Target, the bacterial outer-membrane lipoprotein LolB: MIRTILGWALALAILSGCASAPQFPARPPAAQIEQFAFSGRIAVRQGEVRHNARVDWRHATGRDEILLTTPFGQGVAELTRDASGARLVLADQRRFVADDWSTLAQQVFGFPLPLGTSARWLLGDVADTEGWRVTIVERESAAVDALPTVFELERDDIAVRLKIDEWIEVK

Starting binder, a nanobody: EVQLVESGGGLVQPGGSLRLSCAASGGPIDYGAYGWFRQAPGKEREFVAAIFLILNTQAYADSVKGRFTISADNSKNTAYLQMNSLKPEDTAVYYCAKGDEDGSPDWGQGTLVTVSS

In silico complex, binder last:
């Protein structure tokens, strides 16, 4: 009688372990992620002036491609970064080039956005924020591998809010 | 919530010109984007022009390129569509759109443009 009850308890524990598979897609830990893509929305405030756009970002080590679109879906800018430098192409075919992303941002926006280094911040690694105050406001869930979905960045009179609507490719 | 009011529509002969205005009110100054769309009777709403203010860049539908010019005056919270060399095919209700910081566009009520002899 006692041995039979013990046998049933062990079988139930094994079955419970097998039935507890994750409800979300498995991902590498954030420190091991080398590639991602997302779609989202960015708002920039400088003083009382606001700017907003939709953002599609594809990142791999040493390469970035960012597409900016209007809130109603019209493509307006494509930003690329690779080993040869950073490039911006506007919808009116104007082109801008620089050796790096920070220099390009200064030329185009008038302030140094740290887009090239912020890829690690997007993955939750905020150990070195280069003089920005970076706050992770929301994550996908409480899971240990959940990625951030709302960021606030502040420096001087510039405030940036990024809302990630969907993480697409995380490897 | 931002409210958009279009004006400047009317009846014009082929080859004529009109200037549409879109006044935005009810929100803080927003440098995002303005767009113009149009809907002809029995057709789907189609893109006409957009201006992306932070980059000072514009996009146009192929059917209007070279004839229409979008602009904005942020001191007046107003966007404009200058329509030149108008054709009967340009007859439509013209709608203004503006993005907000939530990413959902606001739309105006529309202004009718009729190009007819």

The site on LolB combines a strand running from Val49 to Ala53, a loop bearing Phe72, and a hydrophobic patch formed by Val76, Leu90 and the helix residue Phe109. The nanobody's CDR1 lies along the strand, CDR2 covers the patch, and residues from all three CDRs and the framework gather around the target's Phe72. Numbering is sequential along each chain and follows no antibody scheme. Nothing here has been assayed: structures and effects on binding are all model predictions.

The first design carries Y31D+I54L. In CDR1, Tyr31 rests on the target's Val49 and His51 and shares a backbone hydrogen bond with its Arg50; in CDR2, Ile54 touches the target's His51 and Phe109. Given these substitutions, the variant is expected to surpass the starting nanobody in binding, and it becomes the current lead. Asp31 keeps the backbone bond but lets go of His51, Leu54 keeps both partners, and the binder's Asp30 settles against LolB's Asn52. These modest shifts do not reveal which substitution helps.

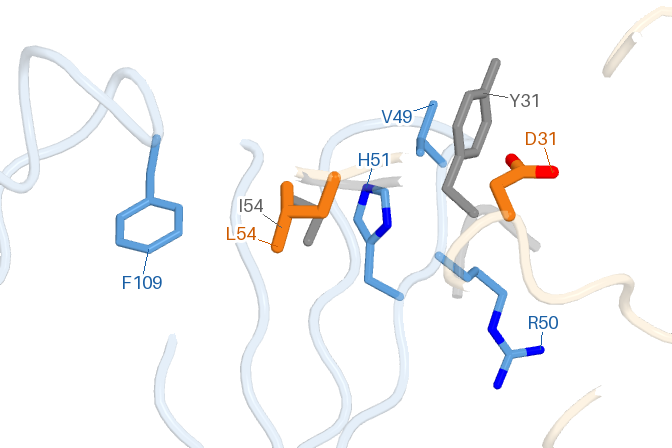
Y31D+I54L beside Val49, Arg50, His51 and Phe109 of the target, with old side chains gray, new ones orange and target residues blue. Each close-up shows one of several predicted models, with close polar atoms joined by dashes; the text counts only contacts that most of the models share.

L55D+K98Y changes the binder's Leu55, which lies against the target's Leu90 and Phe109, and CDR3's Lys98, which only grazes LolB's Phe72. Carrying this pair, the binder is predicted to be severely impaired relative to the current lead. The model finds no reliable placement for it. Burying a carboxylate in the hydrophobic patch is a plausible cause, though the tyrosine may contribute.

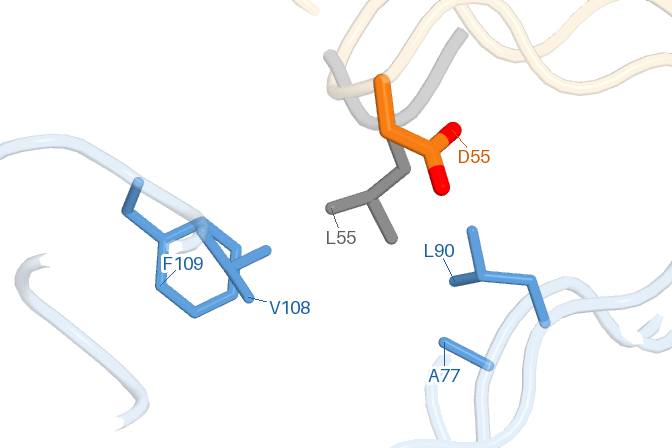
L55D, laid onto the earlier design's pose, among target residues Leu90, Val108 and Phe109.

L55W+Q58M replaces the same leucine along with CDR2's Gln58, which brushes the target's Ala91 and Asp92. In the model, this leaves the nanobody binding about as tightly, so the lead stays. Trp55 retains the leucine's partners and reaches the target's Leu88 and Val108, hydrogen-bonding to the latter's backbone, but the binder's Thr57 loses its hydrogen bonds to LolB's Asp92. The patch seems to accept a larger hydrophobe, with gains and losses perhaps cancelling.

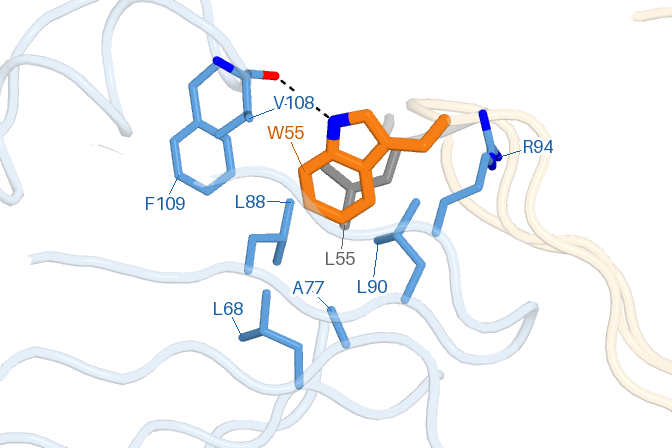
L55W with target residues Leu88, Leu90, Val108 and Phe109.

T57V removes the hydroxyl from that threonine, which touches the target's Leu90 and hydrogen-bonds to its Asp92. With the current lead as the baseline, computed affinity stays about level, and the substitution is not kept. Val57 makes nonpolar contact with the target's Val76, Leu90, Ala91 and Asp92, which may repay the lost bonds.

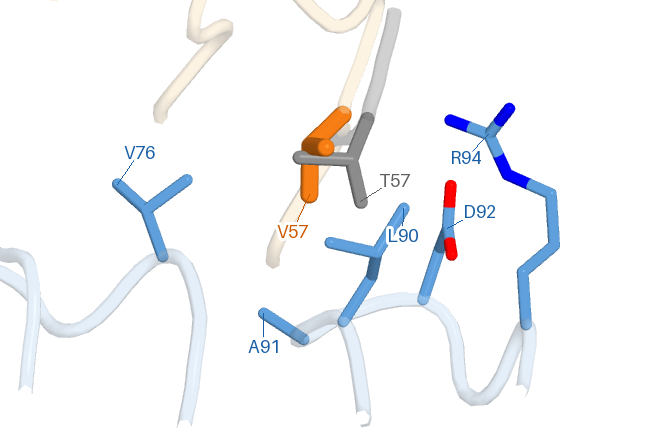
T57V with target residues Val76, Leu90, Ala91 and Asp92.

Y34T+L54R alters the binder's Tyr34, in marginal contact with LolB's Phe72, and Leu54, which sits on the target's His51 and Phe109. The pair leaves the predicted hold far looser than the current lead's, with no dependable pose. Arginine probably suits this aromatic surface poorly, although losing the tyrosine could also unsettle the nanobody's own loops.

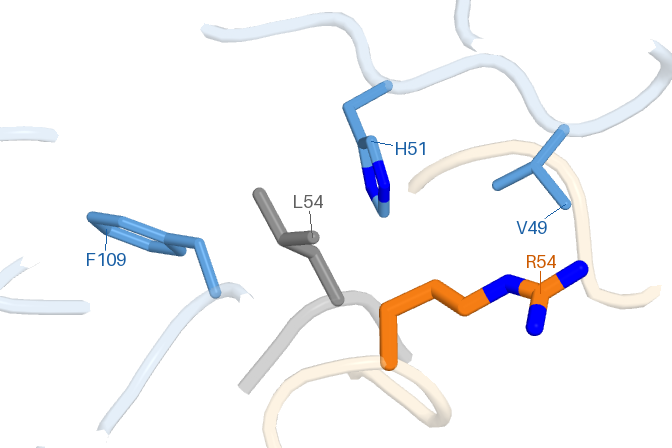
L54R with target residues Val49, His51 and Phe109.

D31Q revisits the binder's Asp31, which touches the target's Val49 and pairs backbone to backbone with its Arg50. Given glutamine here, the variant is expected to roughly equal the current lead in binding, and aspartate stays. Both contacts persist, joined by a backbone hydrogen bond to LolB's His51. The negative charge appears dispensable.

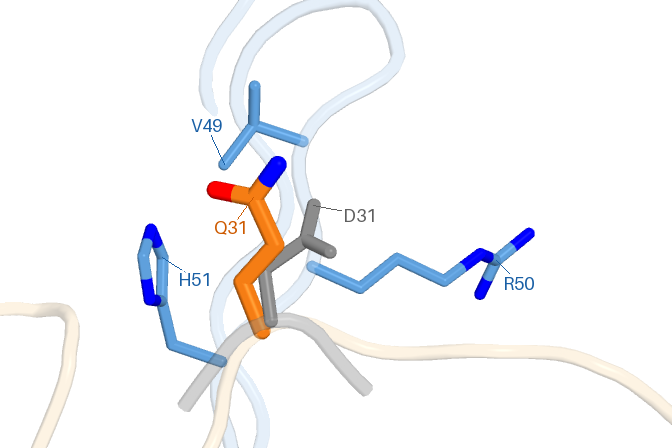
D31Q beside target residues Val49, Arg50 and His51.

P28W+K98I changes two peripheral binder residues: Pro28 now only skims the target's Arg50, as Lys98 does its Phe72. Carrying both, the nanobody is modelled as impaired in binding relative to the current lead. Trp28 does lie against Arg50, and Ile98 remains marginal, but the binder's Asp30 and Asp31 lose their hydrogen bonds to the target strand. The bulky ring may gain its contact by displacing the rest of CDR1.

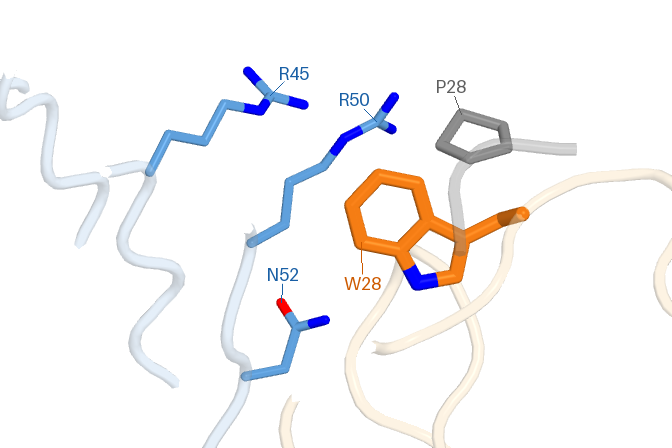
P28W with target residues Arg45, Arg50 and Asn52.

D100F replaces a CDR3 aspartate that scarcely reaches the target's Asn52. By prediction, it leaves the nanobody binding less tightly than the current lead. Phe100 merely brushes LolB's Pro71, while the binder's Asp31 slips off the target's Val49, and CDR2's Ala50 off the target's Phe72 and Gln74. The ring apparently finds no pocket to offset these disturbances.

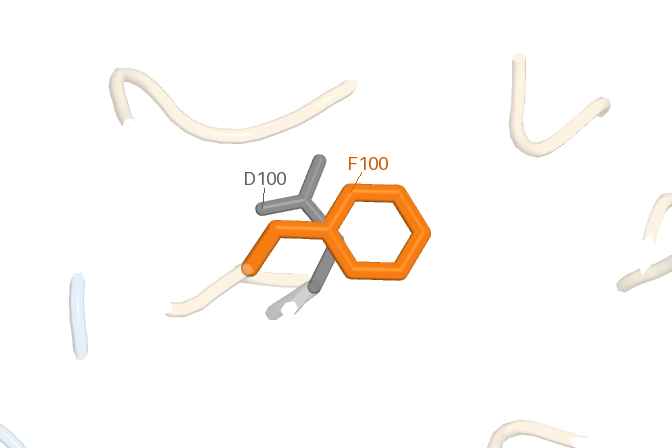
D100F, with no target residue near enough to be drawn.

A33K puts a long, charged side chain in place of CDR1's Ala33, which is tucked against the target's Thr70 and Phe72. Against the current lead, it sharply lowers predicted affinity. No trustworthy pose emerges, but the space around the alanine is likely too confined for lysine and a poor place to bury a charge.

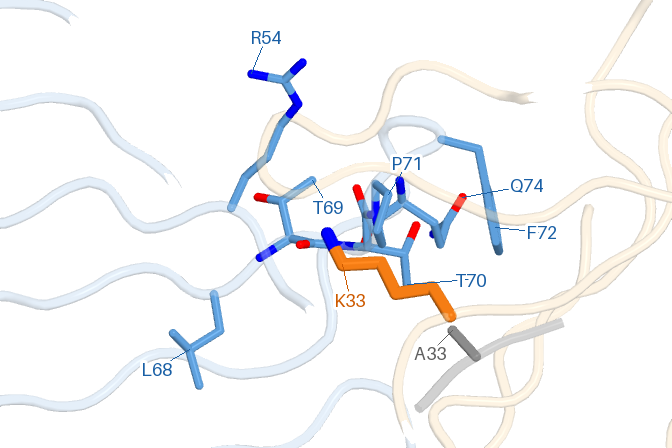
A33K, laid onto the earlier design's pose, near target residues Thr70, Pro71 and Phe72.

D31M offers a hydrophobic side chain where the binder's Asp31 meets the target's Val49 and Arg50. It leaves the modelled hold about as it was, and the current lead stands. Met31 keeps the same packing and backbone bond. With aspartate, glutamine and methionine faring alike, this position seems to work mainly through its backbone.

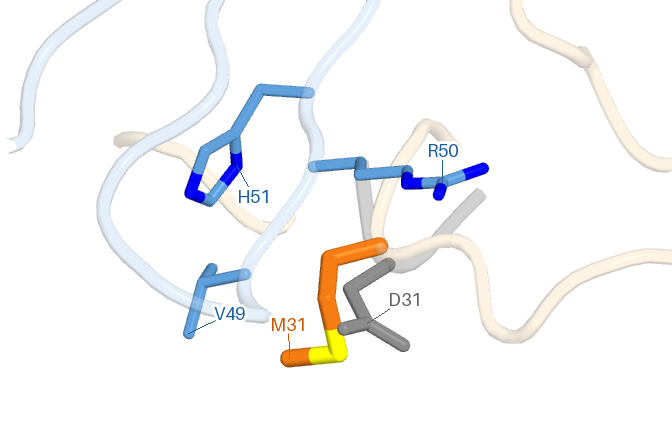
D31M beside target residues Val49, Arg50 and His51.

F52S+L54V shrinks two CDR2 residues: Phe52, against the target's Ala53 and Val76, and Leu54, against its His51 and Phe109. Given both, the variant is expected to roughly match the current lead in binding, and is not adopted. Ser52 retains only Val76, and Val54 only His51, while the binder's Leu55 now also reaches Val76. Some repacking of the loop may compensate for the lost bulk.

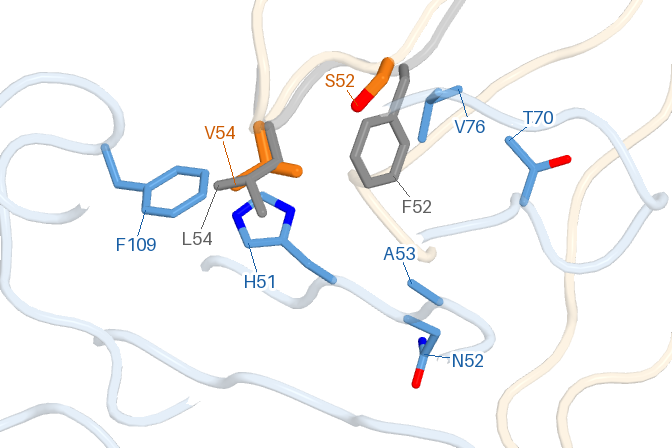
F52S+L54V with target residues His51, Ala53, Val76 and Phe109.

N56D+P105I changes CDR2's Asn56, whose backbone bonds to the target's Arg94, and CDR3's Pro105, which leans on LolB's Phe72. Carrying them, the binder is essentially unchanged in predicted binding, so the current lead remains. Both contacts survive amid small gains and losses elsewhere. Presumably the backbone bond needs no particular side chain, and isoleucine supplies a nonpolar surface much as proline does.

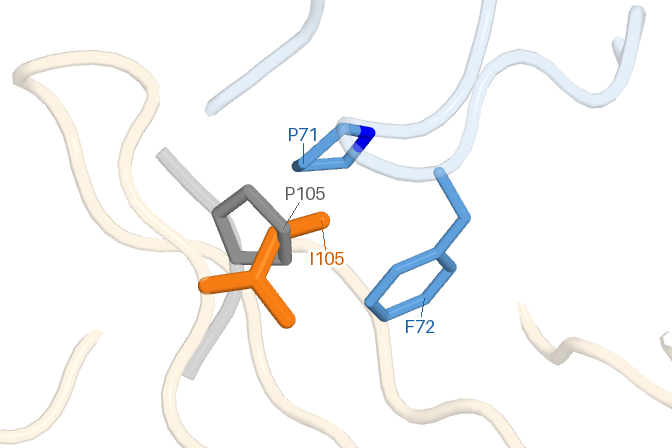
P105I next to target residues Pro71 and Phe72.

D31E+L55R lengthens the binder's Asp31, beside the target's Val49, and replaces Leu55 on the target's Leu90 and Phe109. The model has this design binding far less tightly than the current lead, and cannot place it with confidence. Since position 31 tolerates varied side chains, suspicion falls on the arginine: charge of either sign at position 55 seems ill suited to the patch.

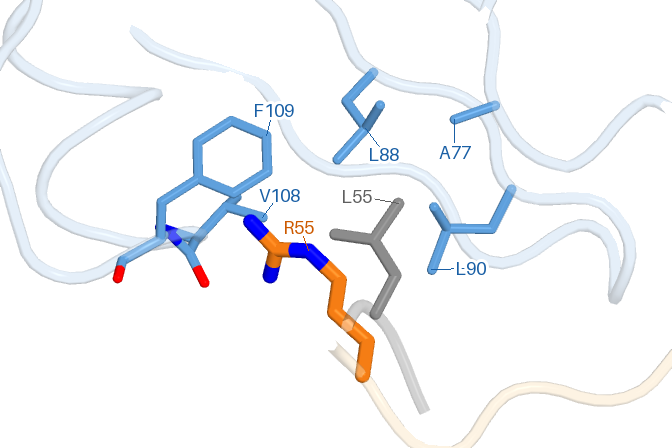
L55R, laid onto the earlier design's pose, among target residues Leu88, Leu90, Val108 and Phe109.

A33L+K98P enlarges the binder's Ala33, against the target's Thr70 and Phe72, and swaps Lys98, at the fringe of that same ring. With the current lead as the baseline, computed affinity falls steeply. There is no reliable pose to inspect. Leucine may overfill the space, proline may distort the base of CDR3, or both.

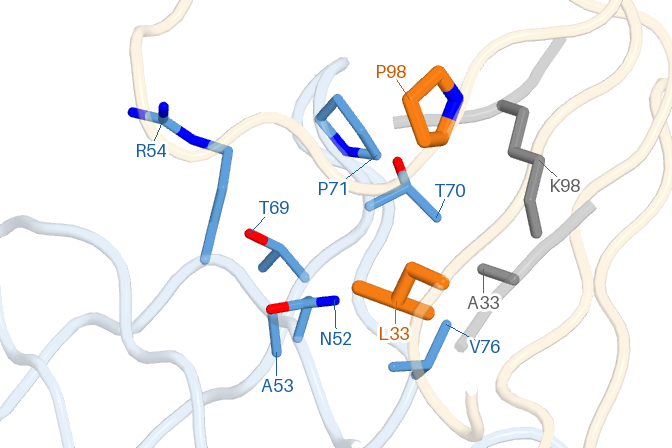
A33L+K98P with target residues Asn52, Ala53, Thr70 and Pro71.

I29S+A33V changes the binder's Ile29, which just grazes the target's Arg50, and again the alanine facing LolB's Thr70 and Phe72. The pair leaves the predicted hold tighter, and this design becomes the current lead. Val33 keeps the alanine's partners and adds the target's His51, while Ser29 stays peripheral. The binder's Asp30 leaves LolB's Asn52 to rest on its Val49 and pair backbones with its Glu48. Compact valine may fill a space that longer side chains overrun, but the serine could equally be what lets CDR1 shift.

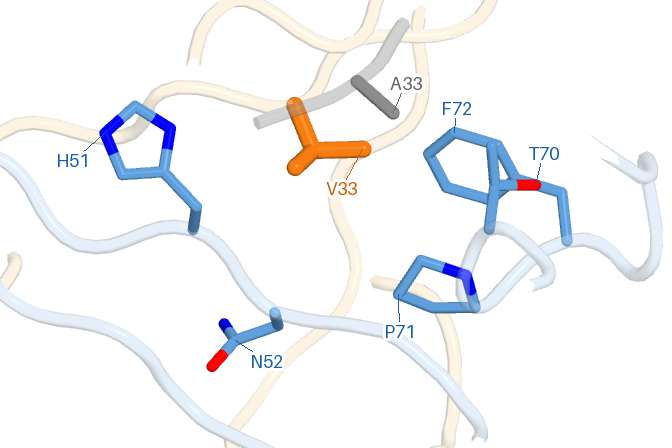
A33V with target residues His51, Asn52, Thr70 and Phe72.

D30K reverses the charge of the binder's Asp30, which now pairs with the backbone of the target's Glu48 and Arg50, its carboxylate close to that of Glu48. Given lysine here, the variant is expected to surpass the current lead in binding, and takes its place. Lys30 preserves the backbone bonds and the contact with LolB's Val49. Relief of charge repulsion is the likely reason, and the gain comes even though CDR3's Glu101 loses its salt bridge to Arg50.

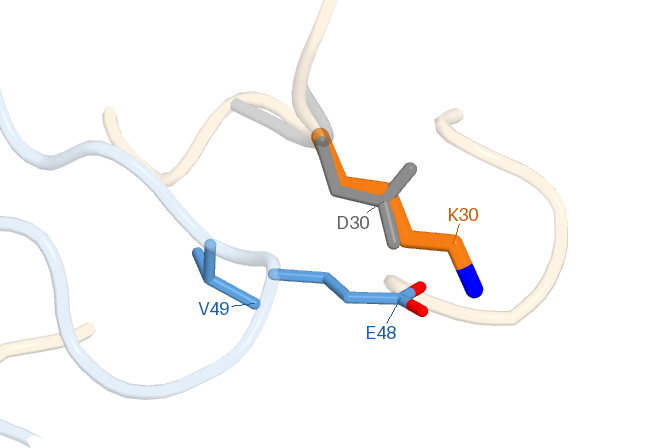
D30K beside target residues Glu48 and Val49.

F52N+P105V replaces the binder's Phe52, now against the target's His51, Ala53 and Val76, and Pro105, against the target's Pro71 and Phe72. Carrying both, the nanobody is predicted to be greatly impaired relative to the current lead. Val105 keeps the proline's contacts, but the new asparagine hardly reaches the target; the binder's Lys30 loses its backbone pairing, and Val33 parts from His51. Serine was tolerated at position 52 in an earlier setting, so the ring may matter chiefly once CDR1 has shifted, or asparagine may fit especially poorly.

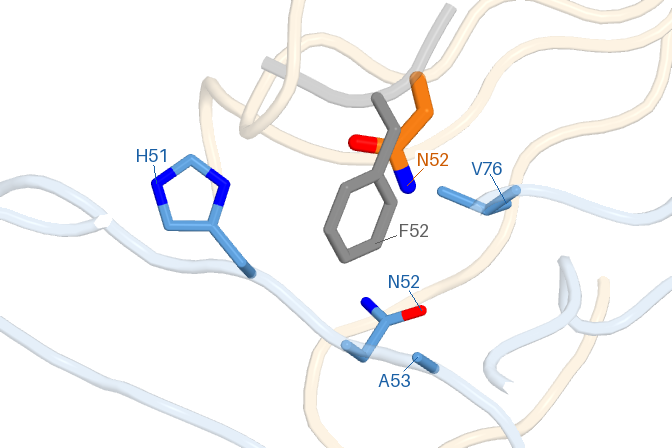
F52N with target residues His51, Asn52, Ala53 and Val76.

T57E+P105G changes the binder's Thr57, hydrogen-bonded to LolB's Asp92, and removes the proline ring lying against the target's Pro71 and Phe72. In the model, this leaves the nanobody binding less tightly than the current lead. Glu57 bonds to the backbone of the target's Ala91 and Asp92 but brings like charges together. Gly105 makes no lasting contact, and the binder's Val33 comes off the target's Thr70 and Phe72. Repulsion and looser packing could both contribute.

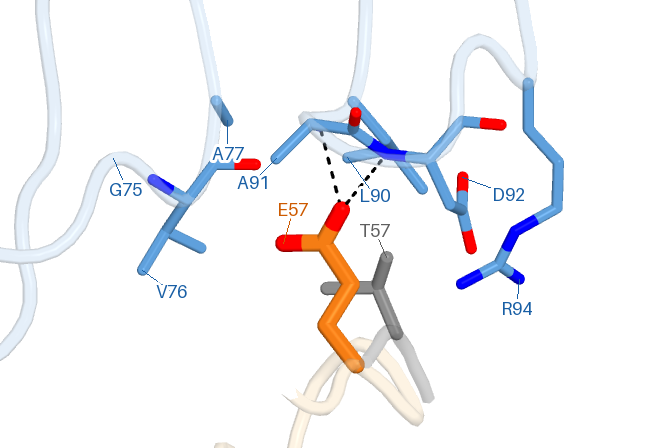
T57E with target residues Val76, Leu90, Ala91 and Asp92.

The best design overall carries I29S+D30K+Y31D+A33V+I54L. It is predicted to bind far better than the starting nanobody, and its interface is modelled with confidence.

Its sequence: EVQLVESGGGLVQPGGSLRLSCAASGGPSKDGVYGWFRQAPGKEREFVAAIFLLLNTQAYADSVKGRFTISADNSKNTAYLQMNSLKPEDTAVYYCAKGDEDGSPDWGQGTLVTVSS

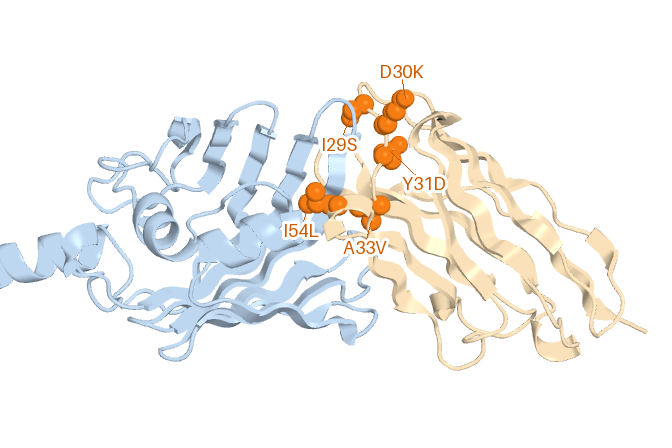
The whole final complex, with the target pale blue, the binder pale orange and side chains that differ from the start as orange spheres.

The predictions favor a binder whose CDR1 pairs backbone to backbone with LolB's Glu48 and Arg50, here through Lys30 and Gly32. In that arrangement lysine is preferred to aspartate at binder position 30, while position 31 appears permissive. Position 33 seems to need a compact hydrophobe such as valine, which joins the binder's Phe37, Ala97, Pro105 and Trp107 around the target's Phe72. In CDR2, the predictions favor hydrophobic side chains at 54 and 55 against the target's His51, Leu90 and Phe109, phenylalanine retained at 52 in the final arrangement, and a small neutral residue, threonine or valine, at 57.

They argue against charge at binder positions 54 and 55, long side chains at 33, acids near the target's Glu48 or Asp92, glycine at binder position 105, and large aromatics at the peripheral positions 28 and 100. Many of these warnings rest on paired substitutions and remain inferences; those against Lys33, Phe100 and Asp30 in the binder each rest on a single change.